Side-chain recognition between a nanobody and a STAS domain-containing protein

The target is a STAS domain-containing protein from Spongiactinospora, or possibly one domain of it: MTEHPSDHAPRRMYGGPFLTVRLDHRDTIRSVLAVDGELDVATAPLLVSAMSKVATGGRRHLTVETGGLVFCDVAGARGLLAGQQRLADRGLTMELANVPGTVRRTLDLTGLLNSFRLVPD

The starting binder is a nanobody (VHH): EVQLVESGGGLVQTGGSLRLSCTASGSISFRYTSGWYRQVPGTQYELVAGISSLDRLKYEDSVKGRFTISRDNAKNTLYLQMNSLKPEDTGMYYCAGPDVLLFKISWGQGTQVTVSS

The two are predicted to dock like this:
Amino acid sequence: MTEHPSDHAPRRMYGGPFLTVRLDHRDTIRSVLAVDGELDVATAPLLVSAMSKVATGGRRHLTVETGGLVFCDVAGARGLLAGQQRLADRGLTMELANVPGTVRRTLDLTGLLNSFRLVPD
Amino acid sequence: EVQLVESGGGLVQTGGSLRLSCTASGSISFRYTSGWYRQVPGTQYELVAGISSLDRLKYEDSVKGRFTISRDNAKNTLYLQMNSLKPEDTGMYYCAGPDVLLFKISWGQGTQVTVSS
Repeated sequence: MTEHPSDHAPRRMYGGPFLTVRLDHRDTIRSVLAVDGELDVATAPLLVSAMSKVATGGRRHLTVETGGLVFCDVAGARGLLAGQQRLADRGLTMELANVPGTVRRTLDLTGLLNSFRLVPD
Repeated sequence: EVQLVESGGGLVQTGGSLRLSCTASGSISFRYTSGWYRQVPGTQYELVAGISSLDRLKYEDSVKGRFTISRDNAKNTLYLQMNSLKPEDTGMYYCAGPDVLLFKISWGQGTQVTVSS
């Protein structure tokens, strides 16, 4: 009879319609990951997946361009941290660019602000 | 324990209407980005309708204007009003929403919608 539903769960529920993640391999050592929309518990997996692609691509540096984020909750902030750890485990460095005030506040309130290199400060 | 319970599917004639409901319990919360998905036989799963944490709405092009997603946060229930149904809407419909403690997406068992000509 029918398999367990989780065995057939769609892979497209990564929050795609409300979060856009675009990867640009700037050159042989740098990538930019532009993130637009809402980063929450439902969309964070898309971001983590995109960051994982950078980690396997041979680049050494990632800039996460966050100027387009209009929302970030605790799970969103934890997703950013998890992605950074995966990059660090592979010897990559990461920075967050143009962090909006609302996102910066979430990072501060969750105690994660100092876990990230922010540019511009 | 079952944490997502769909209802409201069934057999309906072309041009008819159905209202799907999905009630979440436990640590699953529809106040965050949530959606209805479907699988038409022989195809991949597709988003039918989504509602974001900021109440932004997105619809698959073929259902725009005919389907309406909504939610009742007090009842932790997600709805899909389906009007002007067509045979191509036939498929298995799933609700999906985040488990805020486990930080993953949970899916219902699905409810069948069959639109007869």

Residues are numbered sequentially along each chain, without an antibody numbering scheme. All structures and outcomes here are computed predictions, and none has been tested at the bench.

The site is made of target loops that set the acidic E38 and D40 among the nonpolar P17, F18, V41, A42 and F71. In the starting model, the binder's T33 (CDR1) and S53 (CDR2) hydrogen-bond to target D40, and its S52 to target E38. Binder L54 rests against target E38 and F71, and binder K58 against target P17 and F18. CDR3 covers target V41 and A42, while the framework reaches H8, A9 and R12 near the target's N-terminus. Each variant is built on the best design so far and compared with it, and every replacement is in the binder.

1. G to T at position 50, in CDR2, with I to V at position 105, in CDR3, is predicted to be deleterious. Beforehand, G50 only grazes target F18, and I105 lies against target A42. The variant cannot be placed reliably on the target, so its contacts are unknown, and either the added bulk or the shortened side chain could be responsible. The starting design is retained.

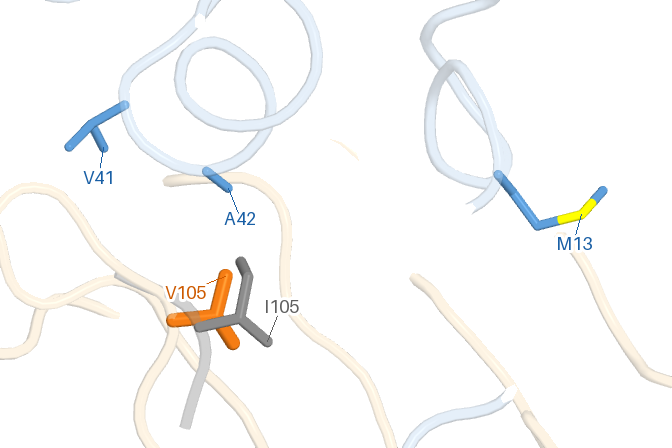
I to V at position 105 beside target M13, V41 and A42, with the old side chain in gray, the new one in orange and target residues in blue. These views use one predicted model apiece and draw its polar contacts as dashes; some don't hold up in repeat predictions, and the text doesn't count them.

2. T to W at position 33, with S to Y at position 53, is predicted to be strongly deleterious. Both original residues hydrogen-bond to target D40, and T33 also touches target F18 and A42. No dependable arrangement of the complex emerges. Large rings may be unable to reproduce the close approach of small hydroxyl side chains to the carboxylate. Neither replacement is kept.

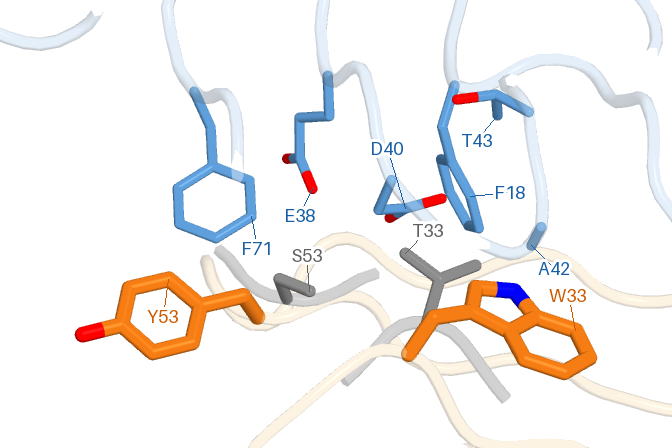
T to W at position 33 and S to Y at position 53, with target F18, E38, D40, A42 and F71.

3. R to K at position 56, in CDR2, with A to Y at position 96, in CDR3, is predicted to be neutral. Lysine keeps the positive charge and, like arginine, only brushes target F18, E38 and V70. Neither residue at position 96 makes a lasting contact with the target. Binder K58 loses its hydrogen bond to the backbone of target P17 without evident net cost, and the starting design stays.

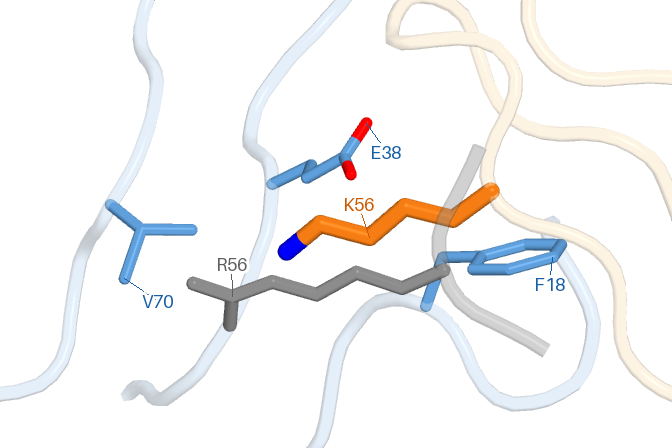
R to K at position 56, near target F18, E38 and V70.

4. K to W at position 58, in CDR2, is predicted to be beneficial. Lysine lies along target P17 and F18 and hydrogen-bonds to the P17 backbone. Tryptophan gives up that bond but keeps the packing, and its broad indole ring probably suits a proline and a phenylalanine better than a flexible, charged chain does. The gain comes even though binder Y32 loses contact with target V41, and binder P98 with target A42. W58 is carried forward.

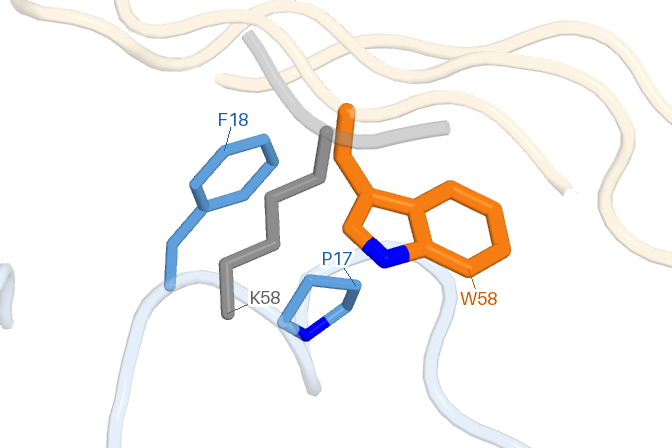
K to W at position 58, with target P17 and F18.

5. G to F at position 50, with S to K at position 53, is predicted to be deleterious. F50 meets target Y14 and F18, where glycine makes almost no contact, and binder Y32 and P98 regain their lost packing. K53 still touches target F71 but lacks the serine's hydrogen bonds to target D40 and E38. Those bonds may be worth more than added packing or a nearby positive charge, although the replacements cannot be judged separately. Both are discarded.

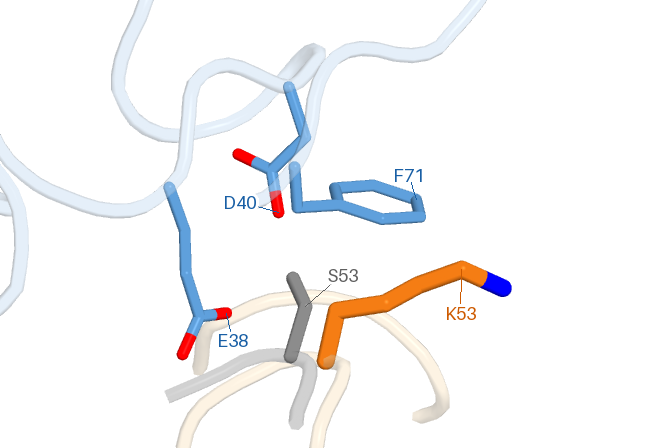
S to K at position 53, with target E38, D40 and F71.

6. P to G at position 98, with I to L at position 105, both in CDR3, is predicted to be beneficial. Proline presses on target V41, which glycine scarcely reaches, while leucine keeps the contacts that isoleucine now makes with target Y14 and A42. In the binder's framework, Y37 moves its packing and hydrogen bond from target Y14 to M13. A more flexible backbone and a differently branched side chain may let the loop settle more easily, but neither is tested alone here. Both enter the best design so far.

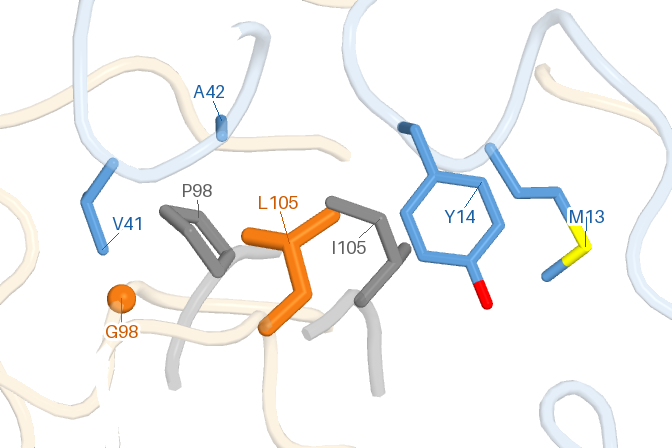
P to G at position 98 and I to L at position 105, with target M13, Y14, V41 and A42.

7. T to S at position 33, with K to G at position 104, in CDR3, is predicted to be beneficial. Serine gives up threonine's packing against target F18 and A42, keeps the hydrogen bond to target D40 and adds a backbone bond to it. Whereas K104 hardly meets target V41, G104 forms a main-chain to main-chain hydrogen bond with it, plausibly because glycine permits backbone angles that other residues resist. Binder F103 also gains contact with target P45, binder Y32 meets target D40, and binder Y37 returns to target Y14. Both replacements are kept.

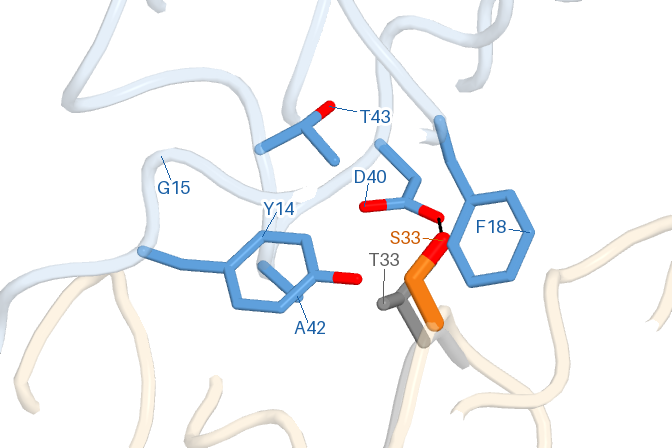
T to S at position 33, with target Y14, F18, D40 and A42.

8. G to R at position 50 is predicted to be deleterious. Glycine only skims target F18. Arginine extends toward target M13, G16, P17, F18, A42 and T43 without engaging any firmly, and binder F103 loses contact with target A75. The likely difficulty is a long, charged side chain in a largely nonpolar space that offers no acidic partner. G50 remains.

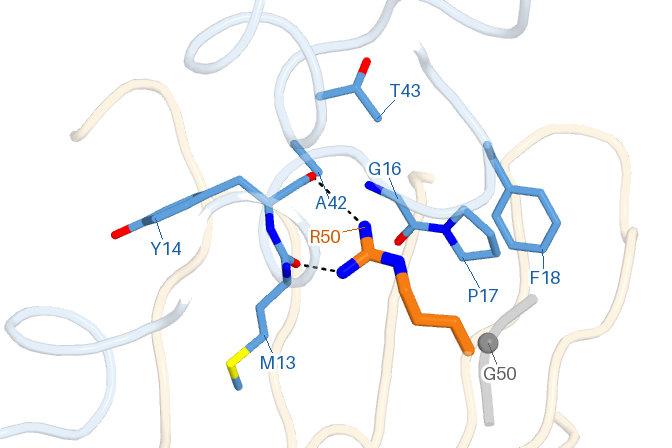
G to R at position 50, among target M13, G16, P17, F18, A42 and T43.

9. G to P at position 98, with L to I at position 105, is predicted to be strongly deleterious. This restores the starting residues at both positions. P98 packs against target V41 and A42 more closely than glycine, while I105 keeps target Y14 but loses A42. The main-chain bond from binder G104 to target V41 disappears, as does the contact of binder F103 with target A75. The shape of the whole loop thus seems to matter more than local packing at position 98, and the reversal is rejected.

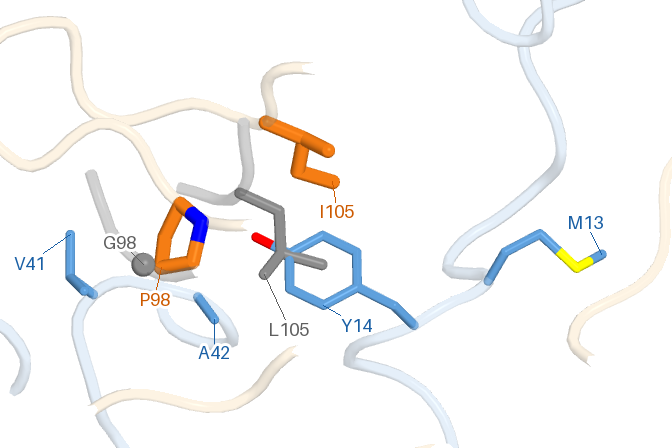
G to P at position 98 and L to I at position 105, with target M13, Y14, V41 and A42.

10. S to W at position 52, in CDR2, is predicted to be strongly deleterious. Serine fits against target F18 while hydrogen-bonding to target E38. With tryptophan, the binder's placement becomes uncertain. Since this is the only change, the loss belongs to position 52, and it probably reflects crowding, removal of the hydroxyl, or both. S52 is retained.

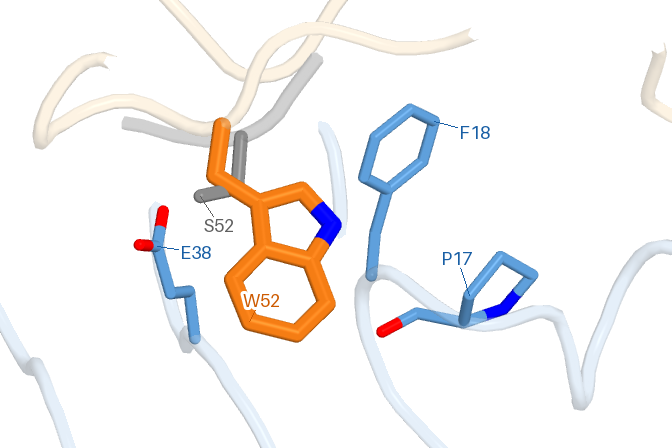
S to W at position 52, with target P17, F18 and E38.

11. S to R at position 33, with L to E at position 54, in CDR2, is predicted to be strongly deleterious. S33 hydrogen-bonds to target D40, and L54 lies on target E38 and F71, with a backbone hydrogen bond to E38. The variant yields no trustworthy complex. Glutamate might be repelled by target E38, and arginine might be too long for the serine's place, but both ideas rest on chemistry alone. The pair is dropped.

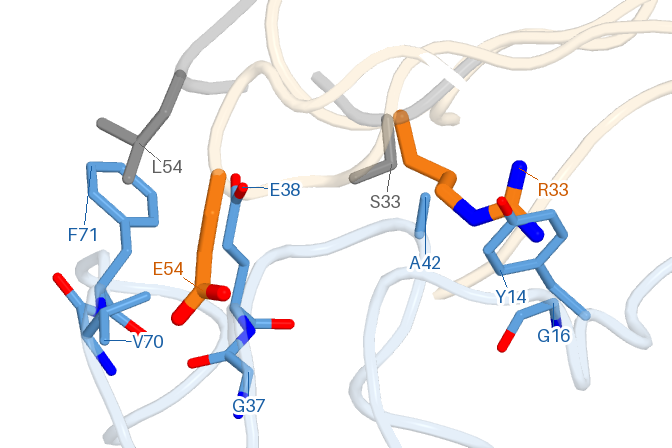
S to R at position 33 and L to E at position 54, superimposed on the earlier design's pose, with target Y14, E38, A42 and F71.

12. G to V at position 98 is predicted to be strongly deleterious. Valine makes firm contact with target V41, which glycine only approaches. Elsewhere, binder F103 gains target V41 but loses A44, and binder Y32 and Y37 part from target D40 and Y14, respectively. This single replacement shows that position 98 matters in its own right, perhaps because a branched side chain displaces the loop and its neighbors. Glycine stays.

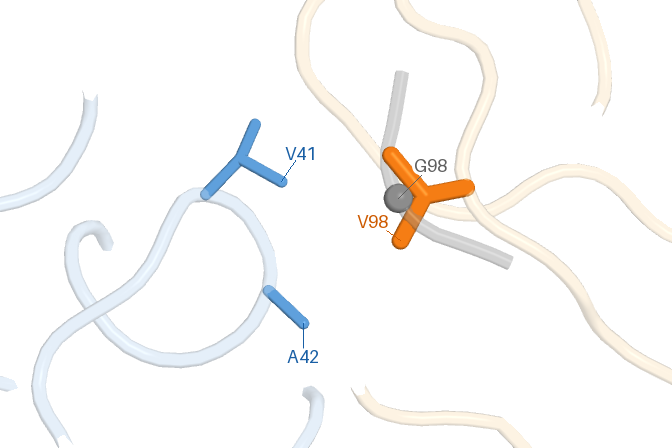
G to V at position 98, with target V41 and A42.

13. S to T at position 33 is predicted to be neutral. Threonine preserves serine's hydrogen bonding to target D40 and adds packing against target G15, F18 and T43, with no net advantage. Either small hydroxyl residue therefore appears to serve, which suggests that the gain in variant 7 comes mainly from G104. The best design so far keeps S33.

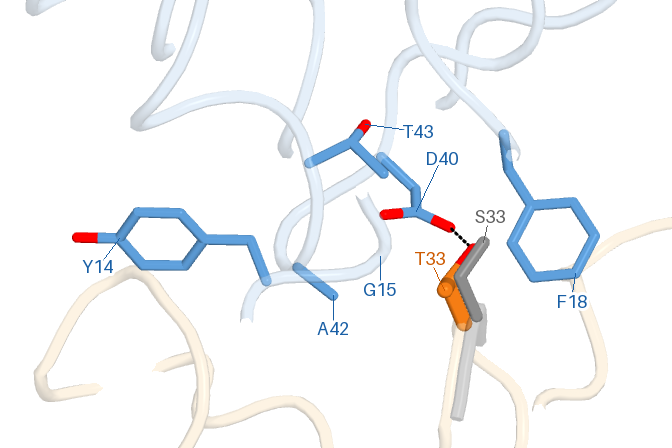
S to T at position 33, with target G15, F18, D40 and T43.

14. I to T at position 51, in CDR2, with G to S at position 98, is predicted to be strongly deleterious. Before and after, position 51 makes only glancing contact with target F18, and position 98 with target V41 and A42, so the contacts do not explain the result. An effect on the nanobody's own core or loop conformation is possible. Neither replacement is adopted.

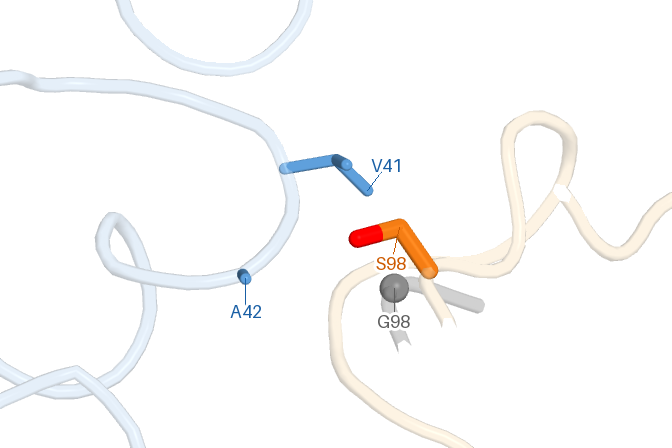
G to S at position 98, with target V41 and A42.

15. S to F at position 33, with L to F at position 105, is predicted to be strongly deleterious. F33 rests on target F18 and A42, but the hydrogen bonds from this position to target D40 are gone. F105 adds target M13 to leucine's contacts with Y14 and A42, while binder F103 loses target P45 and gains R78. The extra aromatic surface may fail to repay the lost bonding to the carboxylate, or it may disturb CDR3. The variant is set aside.

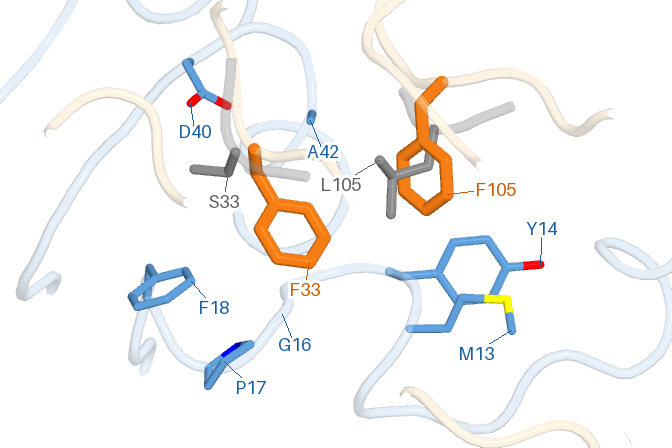
S to F at position 33 and L to F at position 105, with target M13, Y14, F18, D40 and A42.

16. L to H at position 54, with R to L at position 56, is predicted to be strongly deleterious. Histidine still lies on target E38 and F71, and exchanges the backbone hydrogen bond to E38 for a side-chain one. In the best design so far, R56 forms a salt bridge with target E38; leucine cannot, and touches target F18 instead. Loss of the charge pair is a reasonable explanation, though histidine may contribute. L54 and R56 remain.

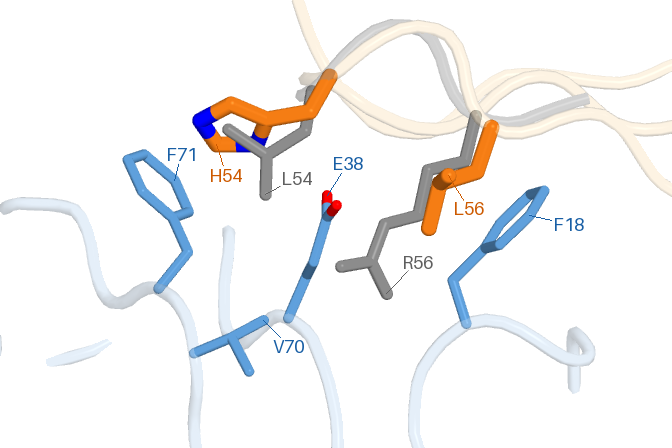
L to H at position 54 and R to L at position 56, with target F18, E38, V70 and F71.

17. I to G at position 51, with F to M at position 103, in CDR3, is predicted to be strongly deleterious. I51 has little contact with the target, but F103 covers a nonpolar patch formed by target A44, P45, V48, A75 and G79, all in helices. The variant has no reliably modelled position. Methionine may cover that patch less well than a flat ring, and removing the isoleucine side chain may loosen the binder's fold. Both replacements are discarded.

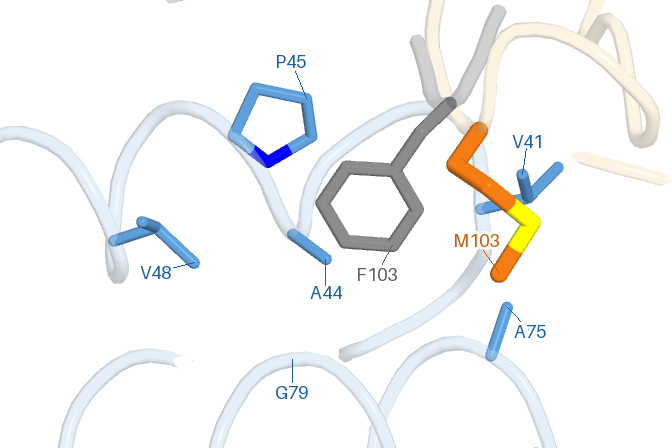
F to M at position 103, superimposed on the earlier design's pose, with target A44, P45, V48, A75 and G79.

18. G to R at position 104, with L to I at position 105, is predicted to be deleterious. Arginine loses glycine's main-chain hydrogen bond to target V41, and isoleucine keeps target Y14 but not A42. Binder F103 also leaves target A44 and P45 and meets R78. The pattern fits a role for G104 in seating the loop, although position 105 may share the cost. The variant is not kept.

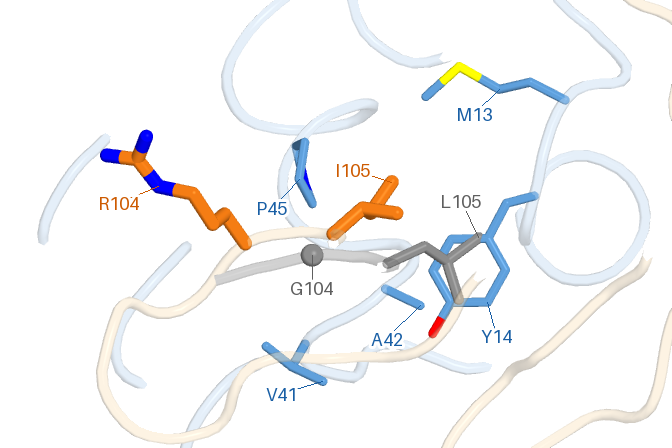
G to R at position 104 and L to I at position 105, with target Y14, V41, A42 and P45.

The best design overall is variant 7: EVQLVESGGGLVQTGGSLRLSCTASGSISFRYSSGWYRQVPGTQYELVAGISSLDRLWYEDSVKGRFTISRDNAKNTLYLQMNSLKPEDTGMYYCAGGDVLLFGLSWGQGTQVTVSS

It differs from the start by T to S at position 33, K to W at position 58, P to G at position 98, K to G at position 104 and I to L at position 105. Together these replacements are predicted to be strongly beneficial, and the interface is modelled with confidence.

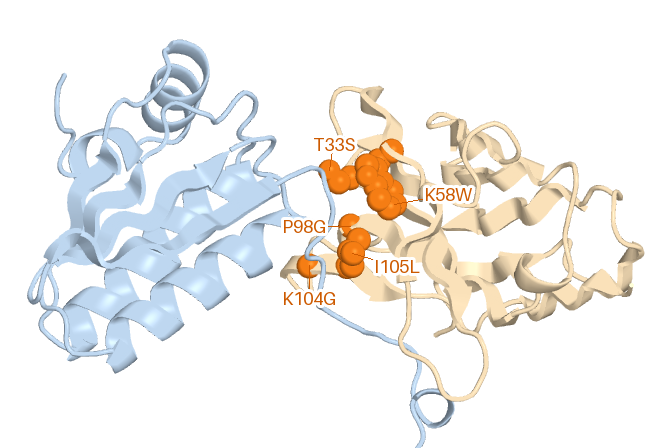
The whole final complex, with the target in pale blue, the binder in pale orange and the side chains that differ from the start as orange spheres.

Against target E38 and D40, the predictions favor small hydrogen-bonding residues: serine or threonine at binder position 33, and serine at 52 and 53. Beside them, they favor keeping L54 on target F71 and R56 paired with target E38. Large nonpolar side chains are favored in particular places, with W58 on target P17 and F18, F103 on the helical patch around target P45, and L105 on target Y14 and A42. In CDR3, glycine is preferred at 98 and 104, apparently so that the main chain can bond to target V41. The evidence is most direct at positions 33, 50, 52, 58 and 98, each of which is changed alone; the rest comes from paired replacements.

The predictions disfavor bulky residues at binder positions 33, 52 and 53, the side chains tried in place of glycine at 50, 98 and 104, and, less certainly, the loss of I51. Added contact alone is a poor guide at this site, since several variants gain packing yet fare worse when hydrogen bonds or neighboring contacts are lost.